A nanobody against a Streptomyces HEAT repeat domain-containing protein

A phenylalanine on a helix, with leucines and charged side chains nearby, marks this site on a HEAT repeat domain-containing protein from Streptomyces. The binder is a 119-residue nanobody, numbered sequentially rather than by an antibody scheme. All structures and outcomes are computed, not measured, with each change judged by how a model rates the interface.

Target sequence: MPPSSRYRLGGGGRLHVQRHRRTILFLARQNGDKAVIREANEALDTNTPEALRAFLETGYRLAQAEDDRVAVFRILADPDISDARRAAAEAALEDGTPEALRHFLEVGQYEVDG

Starting nanobody: QVQLQESGGGLVQSGGSLRLSCAASRNISDIQIFGWYRQAPGNQRELVASILGNGNTYYVDSVKGRFTISRDIAENTVYLQMNSLNPEDTAVYYCKGLELGRYEILKYWGKGTQVTVSS

At the outset, the binder's CDR1 and CDR3 meet that phenylalanine, the target's Phe73. CDR2 lies against the target's Leu76 and Ala77, while CDR3 also reaches Arg69, Leu93 and Glu94. Each step adds mutations to the parent, meaning the best design so far.

Q: What does Glu104Ile + Ile105Val do in CDR3?

A: Predicted affinity decreases. Position 104 only grazes the target's Arg69 with either side chain. Val105 still rests on Arg69 but trades the target's Leu93 for Gly96. The lost hydrophobic contact may be the cost, despite a new hydrogen bond from the binder's Tyr58 to Arg86.

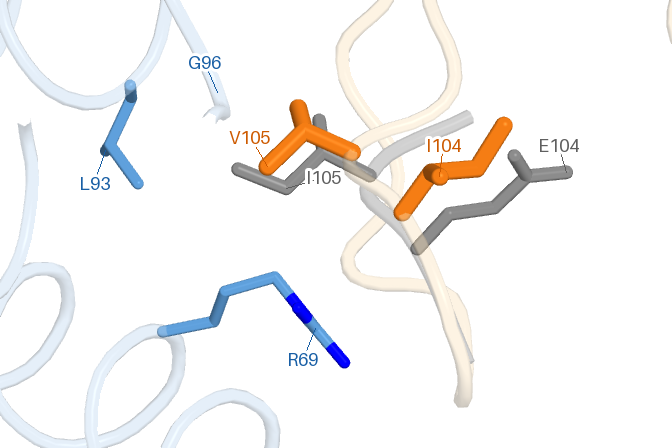
Glu104Ile + Ile105Val near Arg69, Leu93 and Gly96, with old side chains gray, new ones orange and target residues blue. Dashes in these pictures mark polar contacts in a single prediction; a bond that most other predictions lack is treated as absent in the text.

Q: How does Tyr58Gly + Lys96His fare?

A: It scores far below the parent, and the model finds no reliable pose. In CDR2, Tyr58 lay against the target's Asp83 and Arg86; in CDR3, Lys96 formed a salt bridge with Glu94. Glycine has no side chain to pack, and histidine is short and mostly neutral, so either could be responsible.

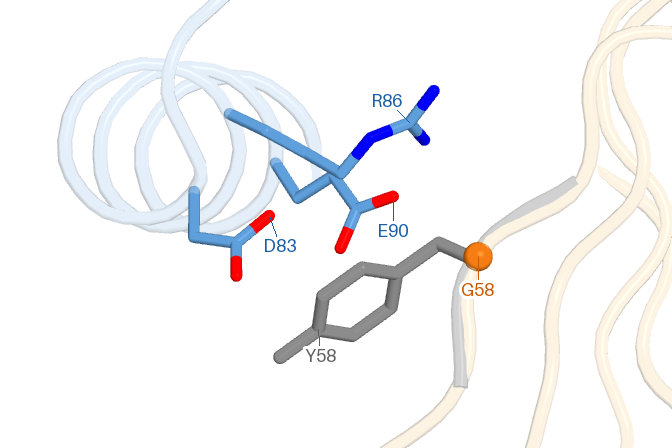
Tyr58Gly overlaid on the parent's pose, near the target's Asp83, Arg86 and Glu90.

Q: What follows from Leu100Phe + Tyr103Phe + Lys107Arg, all in CDR3?

A: This is a much poorer predicted binder, with no dependable placement. Leu100 sat against the target's Phe73, Tyr103 brushed Arg69, and Lys107 engaged both the backbone and side chain of Glu94. The mutations look conservative, but a ring at 100 or a broader charged group at 107 may not fit.

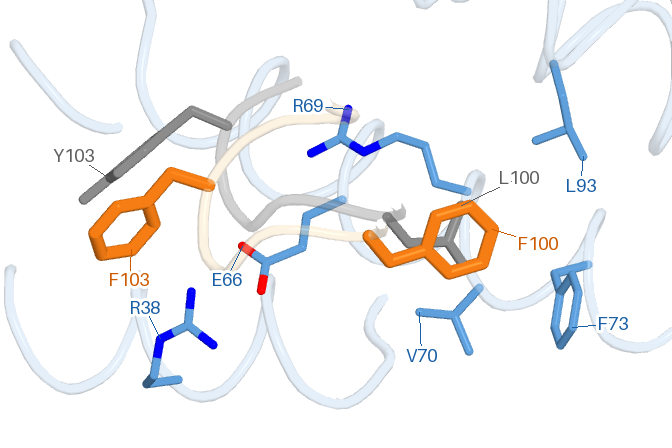
Leu100Phe + Tyr103Phe overlaid on the parent's pose, near the target's Glu66, Arg69 and Phe73.

Q: And Tyr58Arg + Leu100Ile + Leu106Tyr?

A: Predicted affinity increases, and this becomes the parent. Ile100 touches both Phe73 and Arg69 of the target, where leucine met only Phe73. Arg58 keeps contact with the target's Arg86 despite their like charges, and position 106 in CDR3 makes no lasting contact either way. The binder loses its Ser50 hydrogen bond to Glu90 and its Lys64 salt bridge to Asp83. Broader packing at 100 could explain the gain, but that mutation is not isolated.

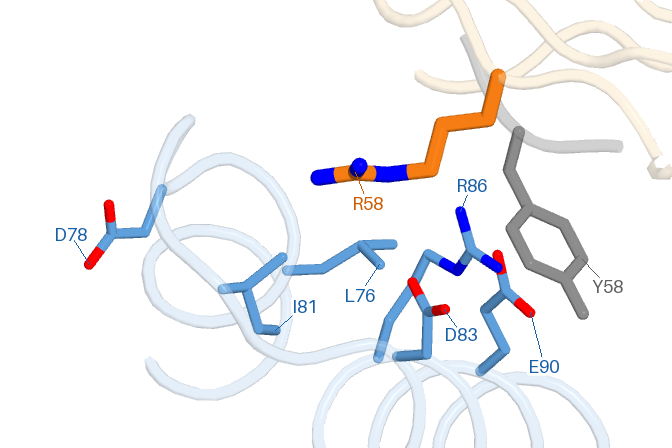
Tyr58Arg near the target's Asp83, Arg86 and Glu90.

Q: What is the effect of Ile33Met + Asn56Glu + Lys96Asp?

A: The set is expected to reduce affinity sharply, and no credible complex emerges. Ile33 in CDR1 touched the target's Phe73, and Asn56 in CDR2 hydrogen-bonded to the Ala77 backbone. Glutamate cannot donate a hydrogen bond as asparagine can, and Asp96 would face the target's Glu94 with the same charge. Both are plausible liabilities.

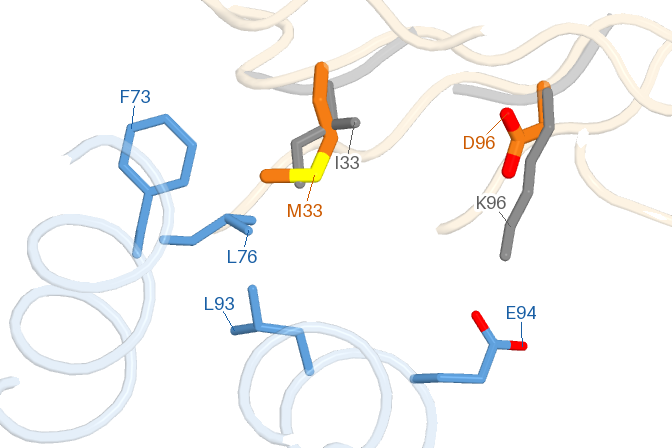
Ile33Met + Lys96Asp overlaid on the parent's pose, near the target's Phe73, Leu76 and Glu94.

Q: How does Ile100Glu + Tyr103Asp compare with the parent?

A: It scores far lower, and its pose is uncertain. The binder gives up the isoleucine that lay against the target's Phe73 and Arg69, along with a tyrosine that only skimmed Arg69. Acids might seem suited to an arginine, but a carboxylate is probably a poor partner for the phenyl ring.

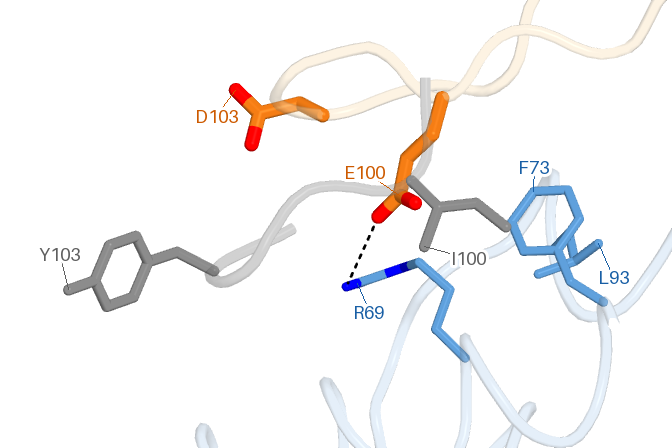
Ile100Glu + Tyr103Asp near the target's Arg69, Phe73 and Leu93.

Q: What about Ile100Thr + Tyr103Asn at the same positions?

A: Predicted affinity falls steeply here too, without a reliable pose. These residues are neutral, so added charge cannot be the whole story. Threonine branches like isoleucine but offers the target's Phe73 less nonpolar surface. Tyr103 may also matter more than its light contact suggests, since both variants replace it.

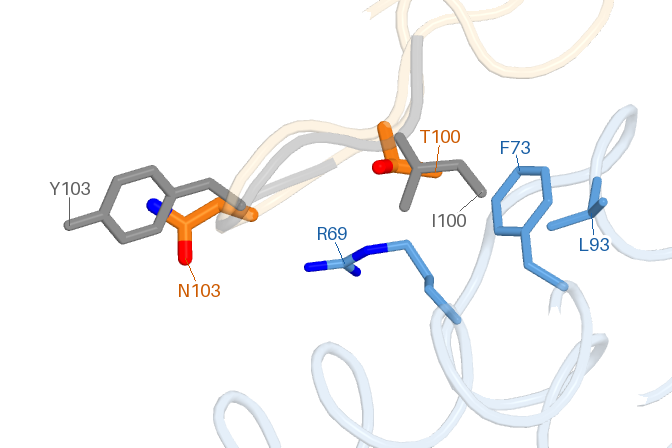
Ile100Thr + Tyr103Asn near the target's Arg69, Phe73 and Leu93.

Q: What does Gly53Asn + Glu104Gly do?

A: The pair is predicted to strengthen binding and is carried forward in the new parent. Gly53 in CDR2 had no stable contact, whereas Asn53 reaches the target's Phe73. Position 104 still just grazes Arg69. Extra cover for the ring may help, as may a more flexible CDR3 or the removal of an acid near an acidic surface.

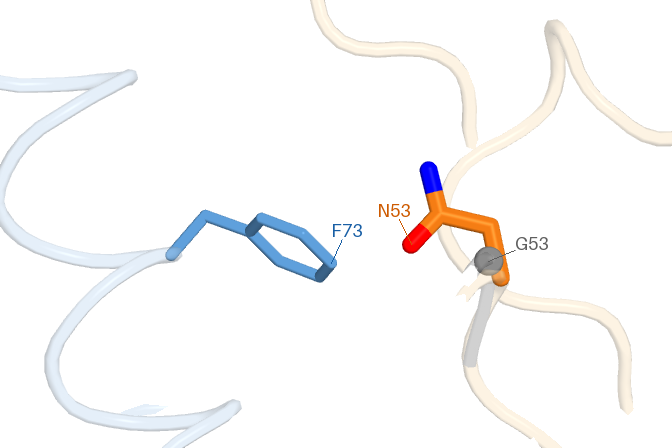
Gly53Asn beside the target's Phe73.

Q: Where does Lys96His + Lys107Arg rank?

A: It scores far below the parent and cannot be placed with confidence. Both binder lysines formed salt bridges with the target's Glu94, and Lys107 also hydrogen-bonded to its backbone. Histidine would largely remove one charge, while arginine keeps the other in a different shape. This points to the lysine pair as important, without showing which member matters more.

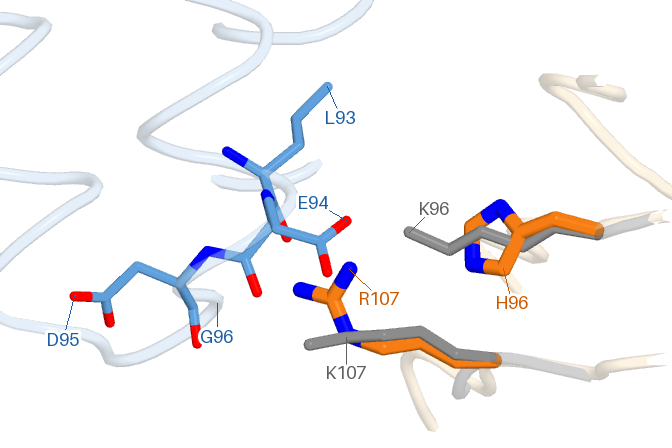
Lys96His + Lys107Arg overlaid on the parent's pose, around the target's Glu94.

Q: What comes of Gln32Asn + Asn54Ile?

A: Predicted affinity is essentially unchanged, and the parent stays. Asn32 in CDR1 touches the target's Phe73 as glutamine did. Ile54 in CDR2 replaces a hydrogen bond to the Ala77 backbone with packing against that residue, while the binder's Asn53 loses contact with Phe73. This edge seems to accept either kind of interaction.

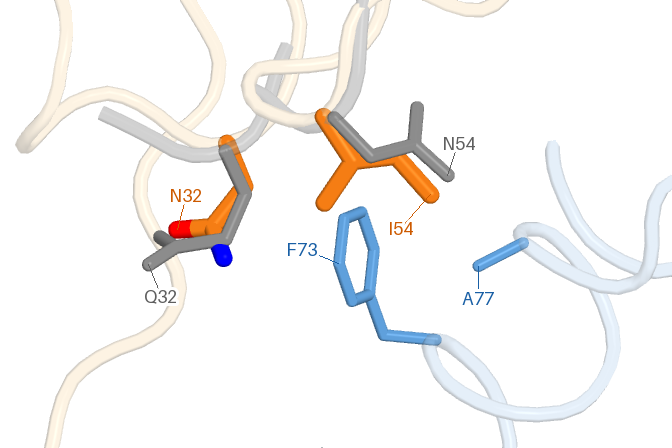
Gln32Asn + Asn54Ile near the target's Phe73 and Ala77.

Q: How does CDR3 respond to Gly101Ile + Ile105Val?

A: The variant is a poorer predicted binder. The backbone hydrogen bond from Gly101 to the target's Arg69 disappears, perhaps because isoleucine restricts the loop's shape. Val105 only brushes Arg69, Leu93 and Gly96, and a new contact between the binder's Leu52 and Arg86 does not compensate. Both Val105 variants loosen the contact with Leu93, suggesting that valine is too short.

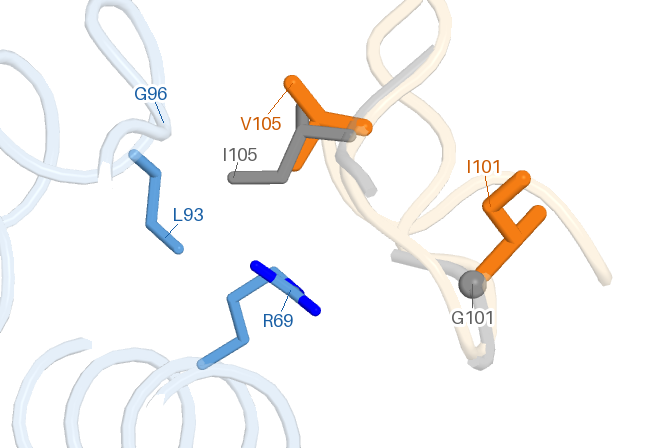
Gly101Ile + Ile105Val near the target's Arg69, Leu93 and Gly96.

Q: What happens with Ile100Val + Arg102Asp + Lys107Pro?

A: Predicted affinity drops greatly, leaving no trustworthy pose. Arg102 in CDR3 formed salt bridges with the target's Glu39 and Glu66, which aspartate would repel, even with the target's Arg38 nearby. Proline cannot reproduce the bonds from Lys107 to Glu94, and valine offers Phe73 less surface. The loss cannot be assigned to one mutation.

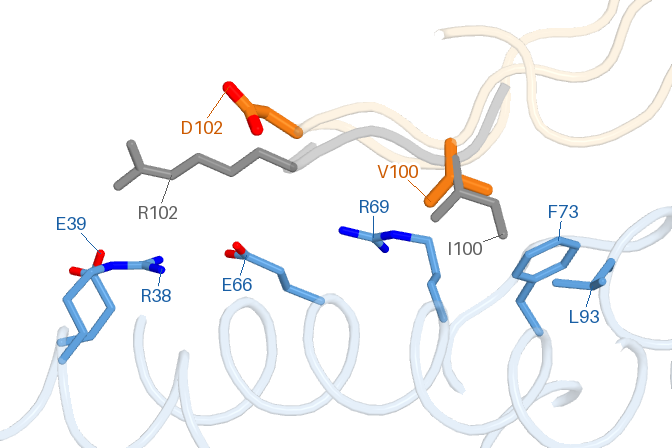
Ile100Val + Arg102Asp overlaid on the parent's pose, near the target's Glu39, Glu66, Arg69 and Phe73.

Q: What does Leu52Arg + Asn56Arg do in CDR2?

A: It is predicted to weaken binding greatly, and the nanobody adopts a different pose. Leu52 had nestled against the target's Phe73, Leu76 and Ala77, with Asn56 bonded to the Ala77 backbone. Both arginines instead pair with the target's Glu111. The original nonpolar patch probably suits them poorly, and the new salt bridges do not make up for leaving it.

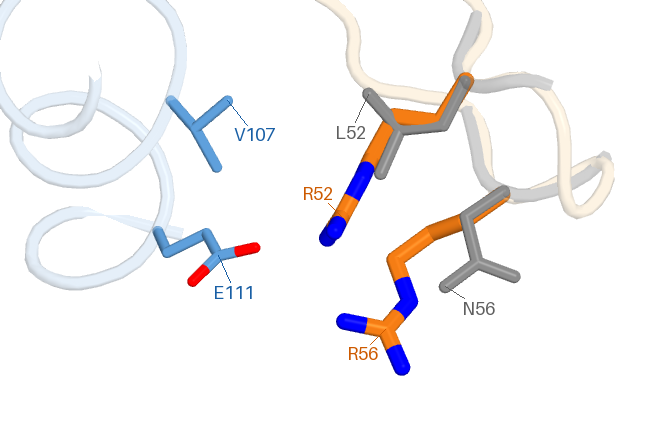
Leu52Arg + Asn56Arg near the target's Val107 and Glu111, with the parent overlaid on the variant's pose.

Q: How does Leu98Trp + Gly104Asp turn out?

A: This CDR3 pair is expected to reduce affinity. Trp98 keeps leucine's contact with the target's Leu93 and adds Glu90, while Asp104 merely skims Arg69 and Gly96. However, the binder's Lys107 loses its salt bridge to Glu94. The bulky ring or the new acid may disturb that pairing.

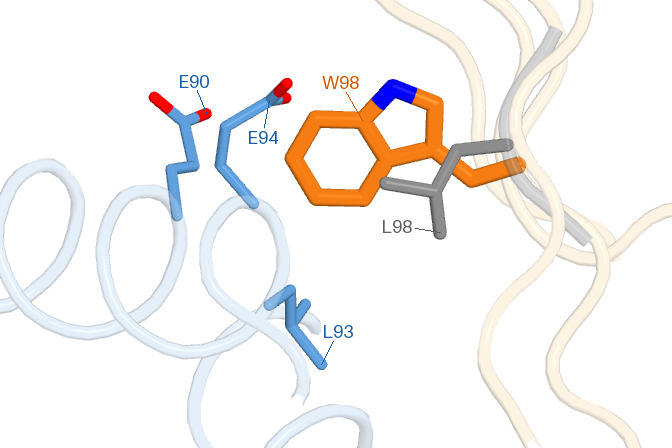
Leu98Trp near the target's Glu90, Leu93 and Glu94.

Q: What is the result of Leu52Ile + Gly101Arg + Ile105Glu?

A: The result is a far poorer predicted binder with no convincing pose. Glu105 puts a charge where isoleucine met the target's Leu93 and Arg69. Arg101 replaces the glycine bonded to Arg69 and could repel that residue. Ile52 changes the shape presented to Phe73, Leu76 and Ala77, though its own effect is unknown.

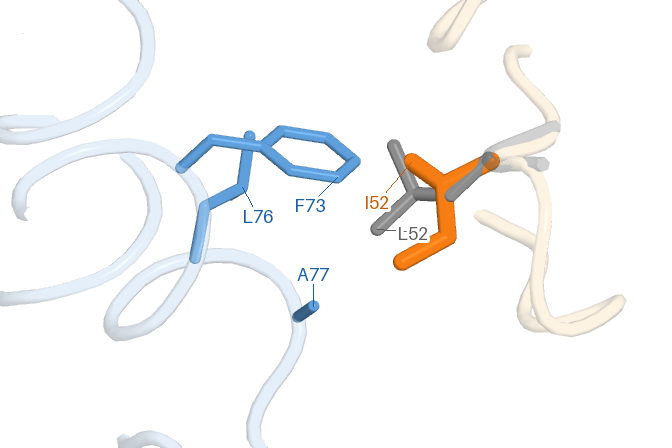
Leu52Ile overlaid on the parent's pose, near the target's Phe73, Leu76 and Ala77.

Q: And Arg102Asp + Gly104Arg + Ile105Leu?

A: Predicted affinity decreases sharply, and the pose is unresolved. Charge reversal at 102 would again forfeit the salt bridges to the target's Glu39 and Glu66, and an arginine at 104 evidently does not rescue the variant. Leu105 stays hydrophobic where isoleucine met Arg69 and Leu93, but cannot be judged separately.

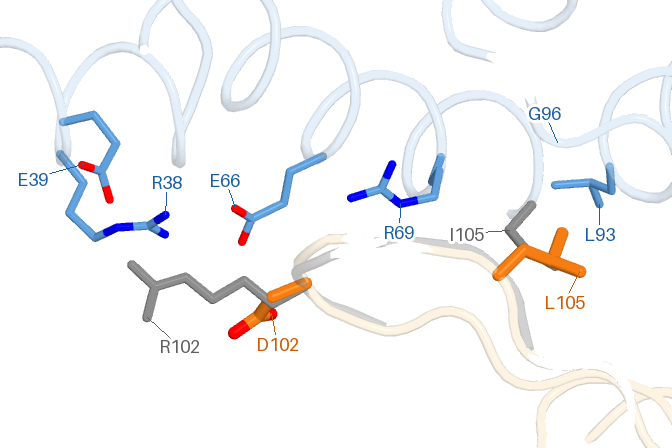
Arg102Asp + Ile105Leu overlaid on the parent's pose, near the target's Glu39, Glu66, Arg69 and Leu93.

The best design overall carries Gly53Asn + Tyr58Arg + Leu100Ile + Glu104Gly + Leu106Tyr. It scores far above the starting nanobody, and its interface is predicted with moderate confidence. In this model, the binder's Arg58 also forms a salt bridge with the target's Glu90.

Final nanobody: QVQLQESGGGLVQSGGSLRLSCAASRNISDIQIFGWYRQAPGNQRELVASILNNGNTRYVDSVKGRFTISRDIAENTVYLQMNSLNPEDTAVYYCKGLEIGRYGIYKYWGKGTQVTVSS

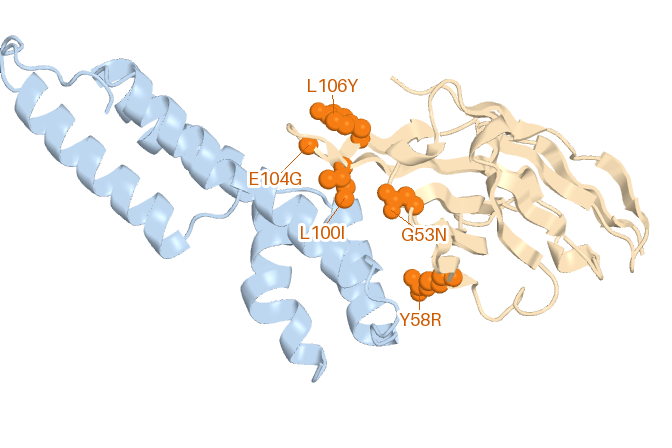
The final complex, with the target pale blue, the binder pale orange and side chains that differ from the start as orange spheres.

What does this target want from a binder? Every step combines mutations, so single-position preferences are inferences. The predictions favor a nonpolar center: the binder's Leu52 and Ile100 against the target's Phe73, with Asn53 alongside, and Leu98 and Ile105 against Leu93. Around it they favor positive charges facing the target's glutamates: Lys96 and Lys107 at Glu94, Arg102 at Glu39 and Glu66, and Arg58 at Glu90. Glycine appears to suit 101, whose backbone bonds to Arg69, and 104. Asn56 supplies a hydrogen bond to the Ala77 backbone, while positions 32 and 54 tolerate some change.

The predictions disfavor variants that put charged or polar residues at 52, 100 or 105, shorten 105 to valine, or add bulk at 98 or 101. They also argue against acids at 96 or 102 and against replacing the lysine pair, and no variant that replaces Tyr103 holds up.